Engineer: A phenylalanine sits on a helix of the TPR repeat-containing protein PA0015, among leucines and lysines, and a nanobody is modelled against that surface.

The target sequence: MMIEGLEKMLAKGVDNALLRFGLGKGYLDAGDAERAAEHLQRCVEQDPKYSAGWKLLGKARQAAGDLAGARQAWEQGLATAATHGDKQAEKEMTVFLRKLDRART

The starting nanobody: EVQLVESGGGVVQPGGSLRLSCAASGFTFSESTMYWYRQAAGIERELIASIDSLGNTFYVDSVKGRFTISRDNSENTMYLQMNSLRAEDTGLYYCAALTYDPLTDDVSLYWGQGTLVTVSS

In silico complex, binder last:
Amino acid sequence: MMIEGLEKMLAKGVDNALLRFGLGKGYLDAGDAERAAEHLQRCVEQDPKYSAGWKLLGKARQAAGDLAGARQAWEQGLATAATHGDKQAEKEMTVFLRKLDRART
Amino acid sequence: EVQLVESGGGVVQPGGSLRLSCAASGFTFSESTMYWYRQAAGIERELIASIDSLGNTFYVDSVKGRFTISRDNSENTMYLQMNSLRAEDTGLYYCAALTYDPLTDDVSLYWGQGTLVTVSS
Repeated sequence: MMIEGLEKMLAKGVDNALLRFGLGKGYLDAGDAERAAEHLQRCVEQDPKYSAGWKLLGKARQAAGDLAGARQAWEQGLATAATHGDKQAEKEMTVFLRKLDRART
Repeated sequence: EVQLVESGGGVVQPGGSLRLSCAASGFTFSESTMYWYRQAAGIERELIASIDSLGNTFYVDSVKGRFTISRDNSENTMYLQMNSLRAEDTGLYYCAALTYDPLTDDVSLYWGQGTLVTVSS
């Protein structure tokens, strides 16, 4: 993963949704769920229509133990995907929400 | 397979202009963030400009006002219009692409081979 390269870009002032998404993915893969969630929150603030951003934000929050935050992210992501016709993202986040509900029962 | 191919480099006098192209294949170009980097002899590669999938641009101070990054998603091509060129702009110019593949959930950074720009009197 390219965390160091993306951090250098961010330090120079390049700051956009895909950059934040890449950092979020990198930190999540490295097991730093809290830092991942921080970057992914910035990702969805910069591009609220980016369904993948909401998907991964929910995953990062779940990994950090923030189940309520994970639910909020996937609910927002599902609404976004539906509005913009992203059927794959809709299906994925529907499954994530269903699994979250099953874990409570 | 991902390919990024730069072209348009050459020799130009100070104050002149060049337009670089980066032809891309092997990924969803319209959803990528594209970058131009340059490398002068003896120094590390430096970022000079970027353009994201929404069309938002970033420039380092040394090129702001002189260089314009753009993209044509129908041609899978990114451009760099370089005006008011200076001797210190001499170097090897690389394109790079940050990509996301939703099928594999992979984020990747790809590099071209570079095109040479020489600004000399």

How do they meet?

Analyst: Every structure and change in binding here is computed from a model of the interface, with nothing measured. Numbering is sequential along each chain, without an antibody scheme. In the binder's CDR3, Y100 and V107 lie against that phenylalanine, target F21, while L98 rests on target L6 and L18, and D105 pairs with target K55. Binder Y35 and L109 meet target M9, and CDR2 covers target K12 to N16.

Engineer: What happens with S50T/D52L/D105P/S108Y?

Analyst: It scores far below the start, and no reliable pose emerges. Binder D105 had a salt bridge to target K55 and a backbone hydrogen bond to target K25. Proline removes the charge and constrains the loop, while D52L puts a hydrocarbon beside the target's polar N16. Binder S50 and S108 only grazed the target, but any of these edits could contribute.

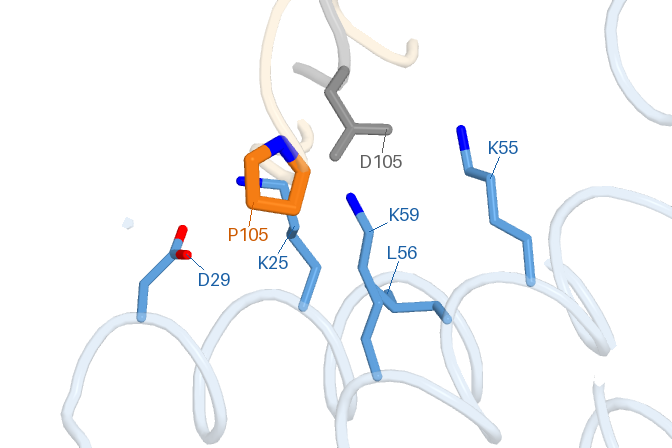
D105P overlaid on the earlier pose near target K25 and K55, with the old side chain gray, the new one orange and target residues blue. Throughout, dashed lines are the polar contacts of just the one model drawn; some don't hold up in repeat predictions, and the text doesn't count them.

Engineer: And Y100L, in CDR3?

Analyst: It scores about level, so the start remains the running best. Leucine keeps the contact with target F21, trades target A52 for Y50 and gives up the hydrogen bond to target K55. Binder T33 gains a hydrogen bond to target N16. Covering F21 apparently does not require an aromatic ring.

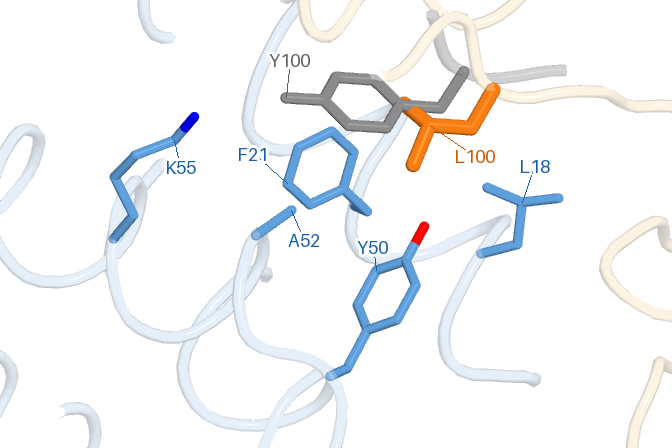
Y100L beside target F21, Y50, A52 and K55.

Engineer: How about F58V/L98I/Y100L/D105I?

Analyst: That is a far poorer predicted binder, with no dependable placement. It shrinks CDR2's F58, which covered target K12, G13 and V14, reshapes the leucine on target L6 and L18, and removes the acid facing target K55. Y100L was tolerated alone, so suspicion falls on the other edits or the combination.

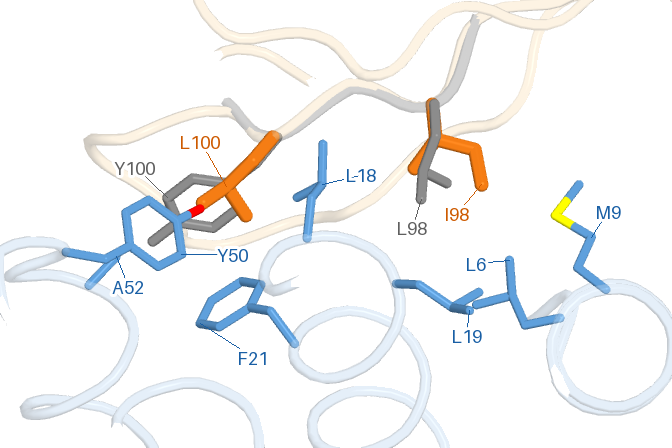
L98I/Y100L overlaid on the earlier pose, near target L6, L18 and F21.

Engineer: What does T33S/D52E/S53R/D106N do?

Analyst: It scores above the start and becomes the running best. In CDR2, R53 forms a salt bridge with target D47 and leans on target Y50, where serine had no lasting contact. In CDR3, N106 gains a hydrogen bond to target K25. Binder E52 still meets target N16, and S33 stays peripheral. This trial cannot divide the credit.

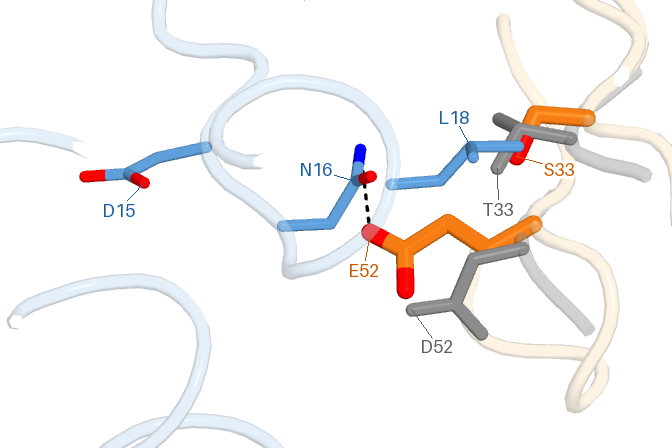
D52E/T33S beside target D15, N16 and L18.

Engineer: Then R53S, restoring the serine?

Analyst: It is superior by the score and is carried forward. The contacts with target D47 and Y50 vanish, as does binder N106's hydrogen bond, but binder D105 gains a salt bridge to target K59 and a backbone hydrogen bond to target K25. CDR3 may sit more favorably. Evidently T33S/D52E/D106N improves on the start without the arginine.

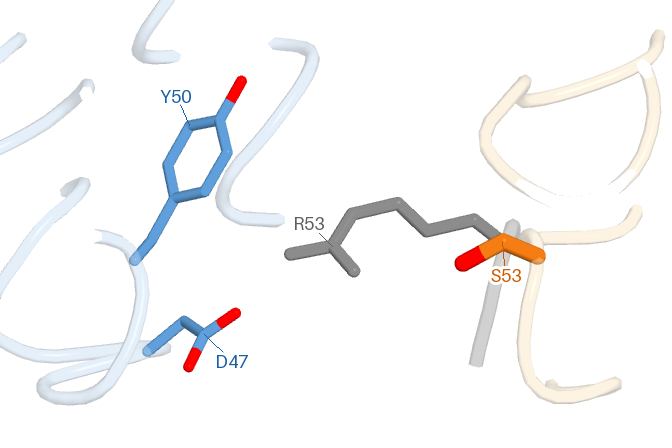
R53S beside target D47 and Y50.

Engineer: What about its CDR2 neighbor, L54R?

Analyst: That scores below the running best. Neither leucine nor arginine holds a steady contact here. Meanwhile binder D105 loses those links to target K25 and K59, and binder V107 leaves target K25, so the cost may be indirect.

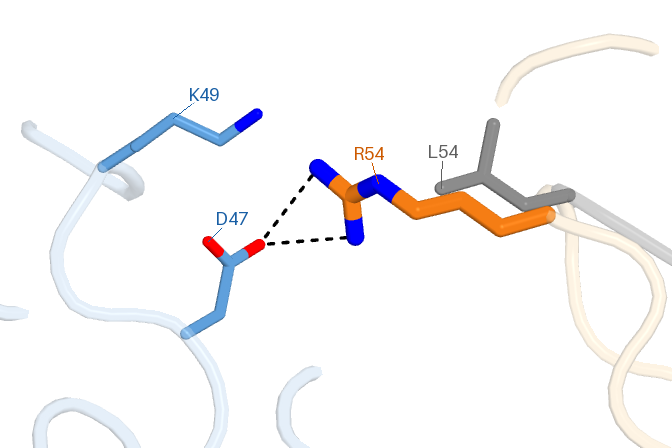
L54R near target D47 and K49.

Engineer: And L98V/V107W, both in CDR3?

Analyst: It is far inferior by the score, and its pose is uncertain. Binder V107 fitted against target M2, F21, G22 and K25. Glycine leaves a shallow hollow on a helix, plausibly too small for tryptophan. Valine at binder 98 also shortens the reach toward target L6 and L18.

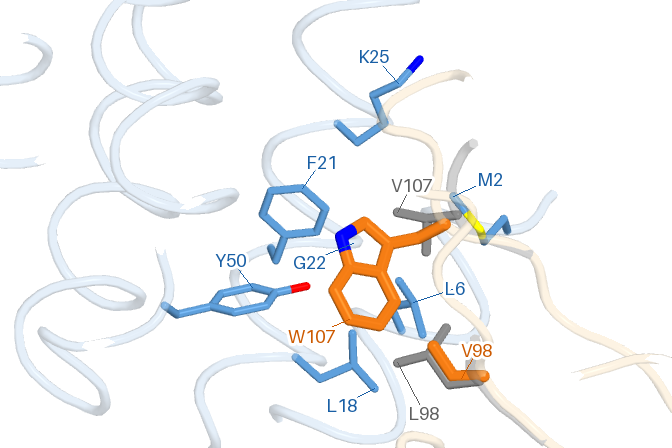
V107W/L98V overlaid on the earlier pose, near target L6, L18, F21 and G22.

Engineer: How does D105E/V107F fare?

Analyst: Far below the running best, without a trustworthy pose. Glutamate keeps the charge that paired with target K55 and K59 but moves it outward, while phenylalanine brings another large ring to target G22. Crowding is a reasonable guess, though neither edit is isolated.

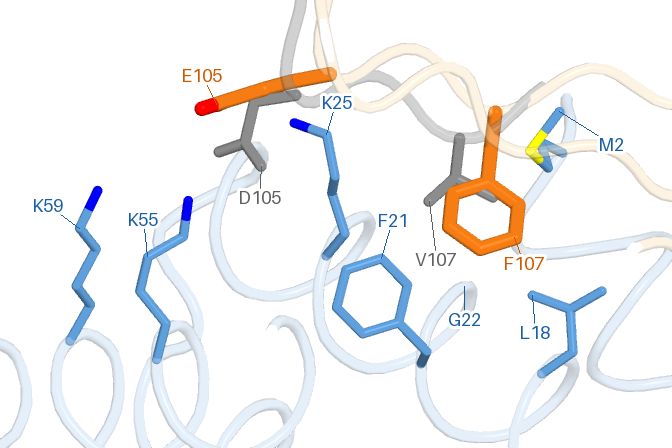
V107F/D105E with target F21, G22, K25, K55 and K59.

Engineer: What of S32E/Y35K/E52A/F58Y, across CDR1 and CDR2?

Analyst: It is a much poorer predicted binder and cannot be placed reliably. Y35K puts a charge where a ring lay on the target's nonpolar M9, and E52A removes a hydrogen bond to target N16. The other edits add an acid near target L18 and a hydroxyl near target V14. Their separate costs are unknown.

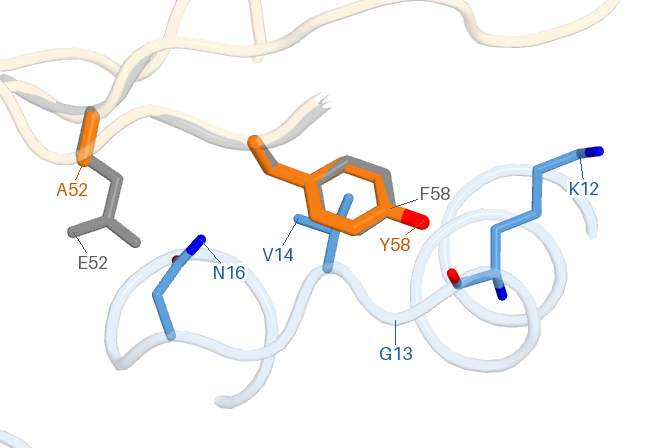
F58Y/E52A overlaid on the earlier pose, near target K12, G13, V14 and N16.

Engineer: And L54R/Y100R?

Analyst: The pair is a better predicted binder and becomes the running best. Binder R54 now forms a salt bridge with target D47. Binder R100 stays on target F21 and hydrogen bonds to target Y50, where tyrosine bonded to target K55. Arginine's long stem can cover a ring while its tip donates hydrogen bonds. Since L54R alone lost ground, Y100R makes the difference, at least with R54 present.

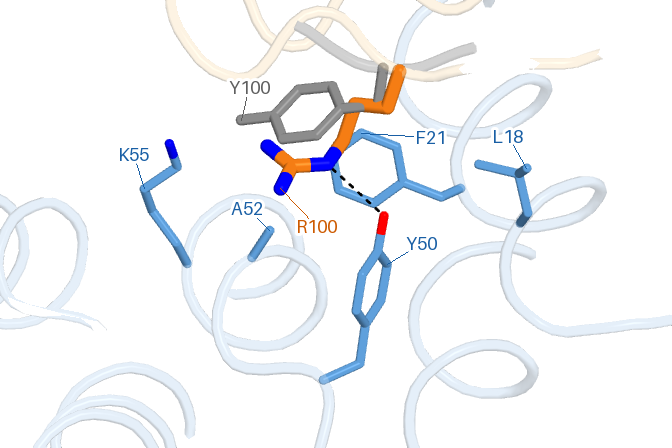
Y100R beside target F21, Y50, A52 and K55.

Engineer: What comes of R54S/L98V/P102M/V107F?

Analyst: It scores far below the running best. The nanobody is modelled in a different pose, with F107 on target L78 and L97 and V98 just brushing target E75 and L78. The salt bridge to target D47 is gone, and binder 102 has no steady contact either way. The new packing probably reflects loss of the original fit.

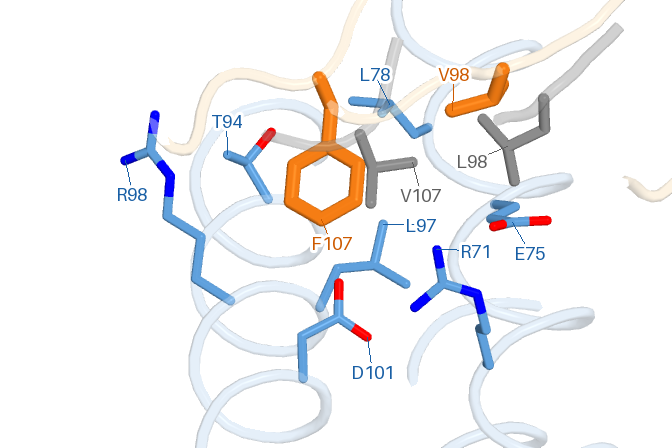
V107F/L98V with the old binder overlaid on the new pose, near target E75, L78 and L97.

Engineer: How about S32A/S53R?

Analyst: It is superior by the score, and both edits are kept. Binder R53 lies on target L18 and Y50 and pairs with target D47, while binder R54 adds a hydrogen bond to the backbone of target Q46. In CDR1, A32 only skims target L18, as serine did. The contacts point toward R53, but it is not isolated, and removing it helped earlier. Its value seems to depend on its surroundings.

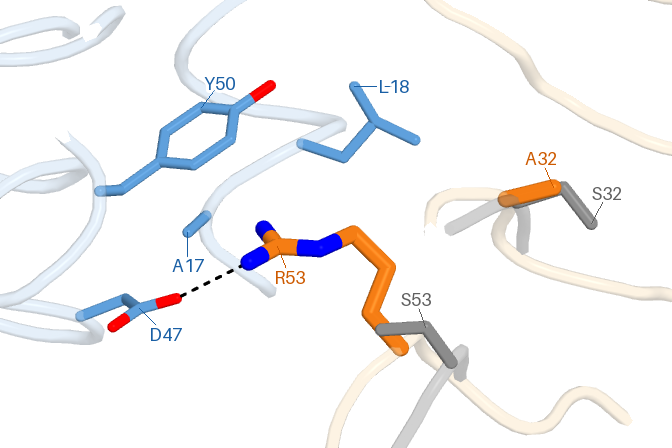
S53R/S32A beside target A17, L18, D47 and Y50.

Engineer: What does L98I do by itself?

Analyst: It makes a poorer predicted binder. Isoleucine keeps target L6 and L18 but exchanges target L19 for M9, and binder R54 loses its bond to target Q46. Both side chains are nonpolar and equal in size, so branching next to the backbone probably fits less well.

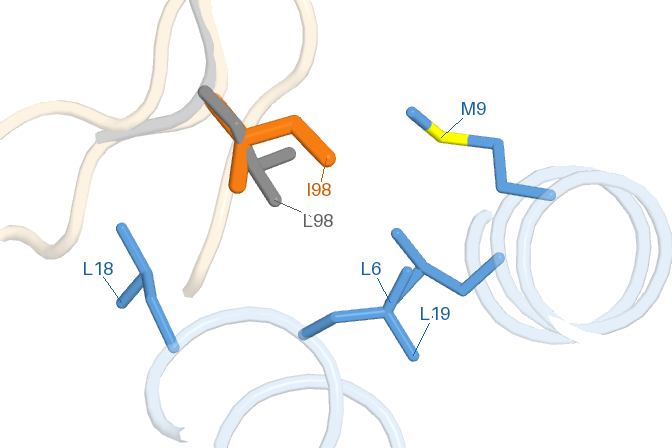
L98I among target L6, M9, L18 and L19.

Engineer: And S50K/L109T?

Analyst: That is far inferior by the score, with no convincing pose. In CDR2, a long, charged lysine replaces a serine that grazed target V14. In CDR3, a smaller, more polar threonine replaces the leucine on target M9. Either could disturb these nonpolar surfaces.

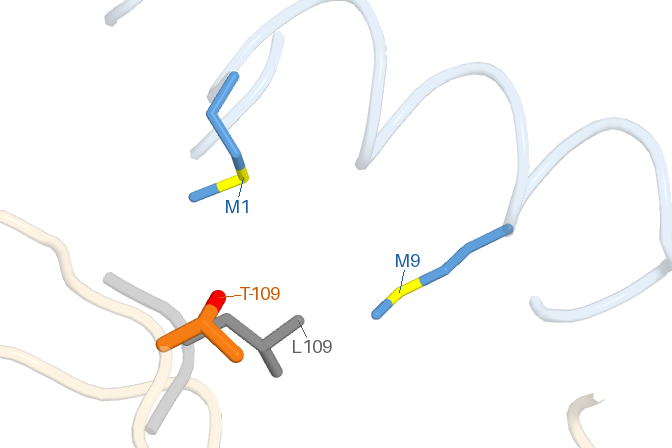
L109T overlaid on the earlier pose, near target M1 and M9.

Engineer: What about A32S/R53S/R54S/T99V?

Analyst: It scores below the running best. The CDR2 serines give up the arginines' contacts with target L18, Q46, D47 and Y50, and binder F58 slips off target G13 and V14. Binder 32 and 99 had only marginal contact, so the arginines are the likelier loss, though that is an inference.

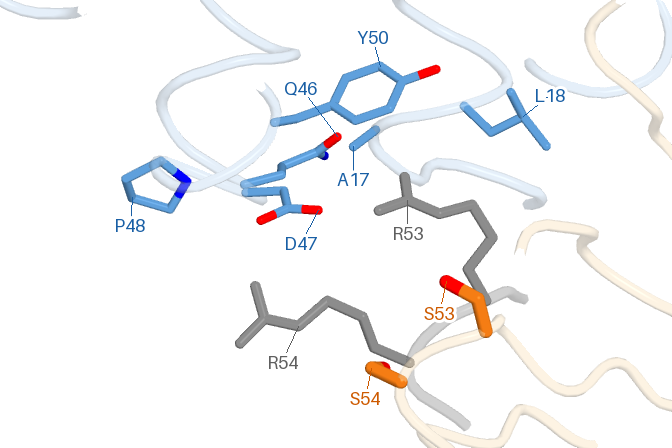
R53S/R54S beside target L18, Q46, D47 and Y50.

Engineer: How does S50G/T99D compare?

Analyst: It is a far poorer predicted binder, and no clear pose is found. Binder S50 and T99 hardly reached target V14 and L18, so lost contacts do not explain it. Glycine might loosen the fold at CDR2, or aspartate might sit badly near that leucine.

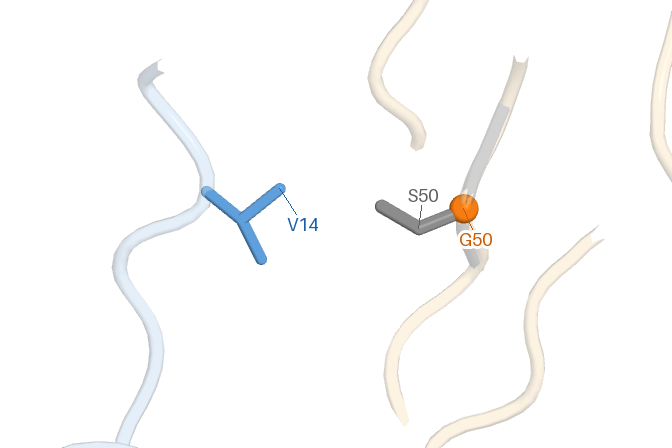
S50G overlaid on the earlier pose, near target V14.

Engineer: And L98Q?

Analyst: This edit alone scores far below the running best and leaves the pose unresolved. Binder L98 nestled among target L6, L18 and L19. Those side chains offer glutamine's amide no hydrogen bonds, so burying it would probably be costly.

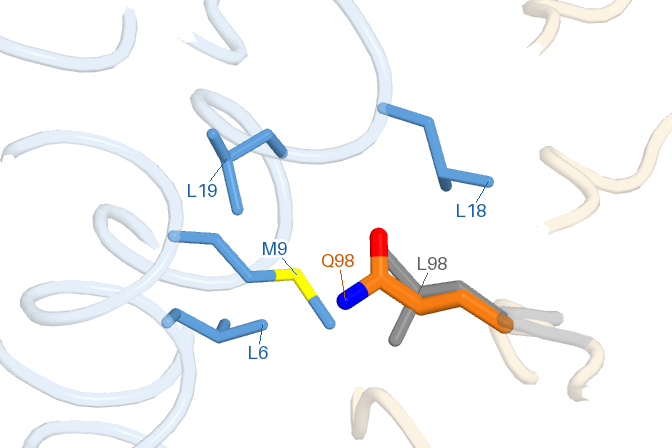
L98Q overlaid on the earlier pose, among target L6, M9, L18 and L19.

Engineer: Which design is best overall?

Analyst: The one carrying S32A/T33S/D52E/S53R/L54R/Y100R/D106N. It scores far above the start, and its interface is predicted with confidence.

Its sequence: EVQLVESGGGVVQPGGSLRLSCAASGFTFSEASMYWYRQAAGIERELIASIERRGNTFYVDSVKGRFTISRDNSENTMYLQMNSLRAEDTGLYYCAALTRDPLTDNVSLYWGQGTLVTVSS

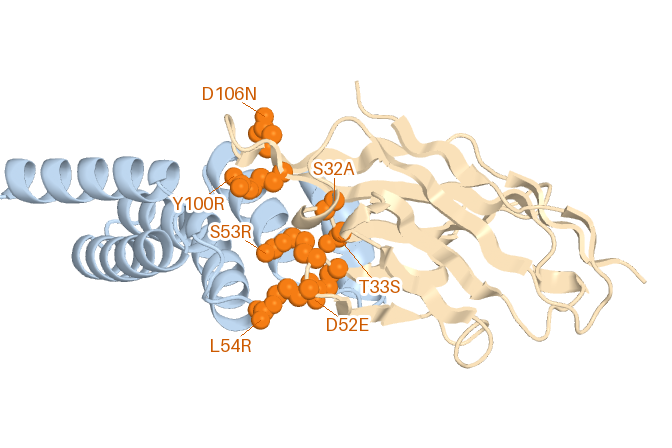
The final complex, with the target pale blue, the binder pale orange and side chains that differ from the start as orange spheres.

Engineer: So what does this target want from a binder?

Analyst: The predictions favor a closely fitted nonpolar center. The clearest preference is leucine at binder 98, against target L6, L18 and L19. The best design also keeps a compact V107 over target F21 and G22, Y35 and L109 on target M9, and F58 across target K12 to V14, though these were only edited in groups. Binder 100 covers target F21 as tyrosine, leucine or arginine, with arginine favored alongside R54 despite the like charge of nearby target K55.

Around that center, the predictions favor complementary polar groups: binder D105 toward target K55, N106 toward target K25, E52 at target N16 and, in this background, R53 and R54 together at target D47. They disfavor a polar or beta-branched residue at binder 98. On the weaker evidence of combined edits, they also argue against large rings at binder 107 and against replacing binder D105 or S50.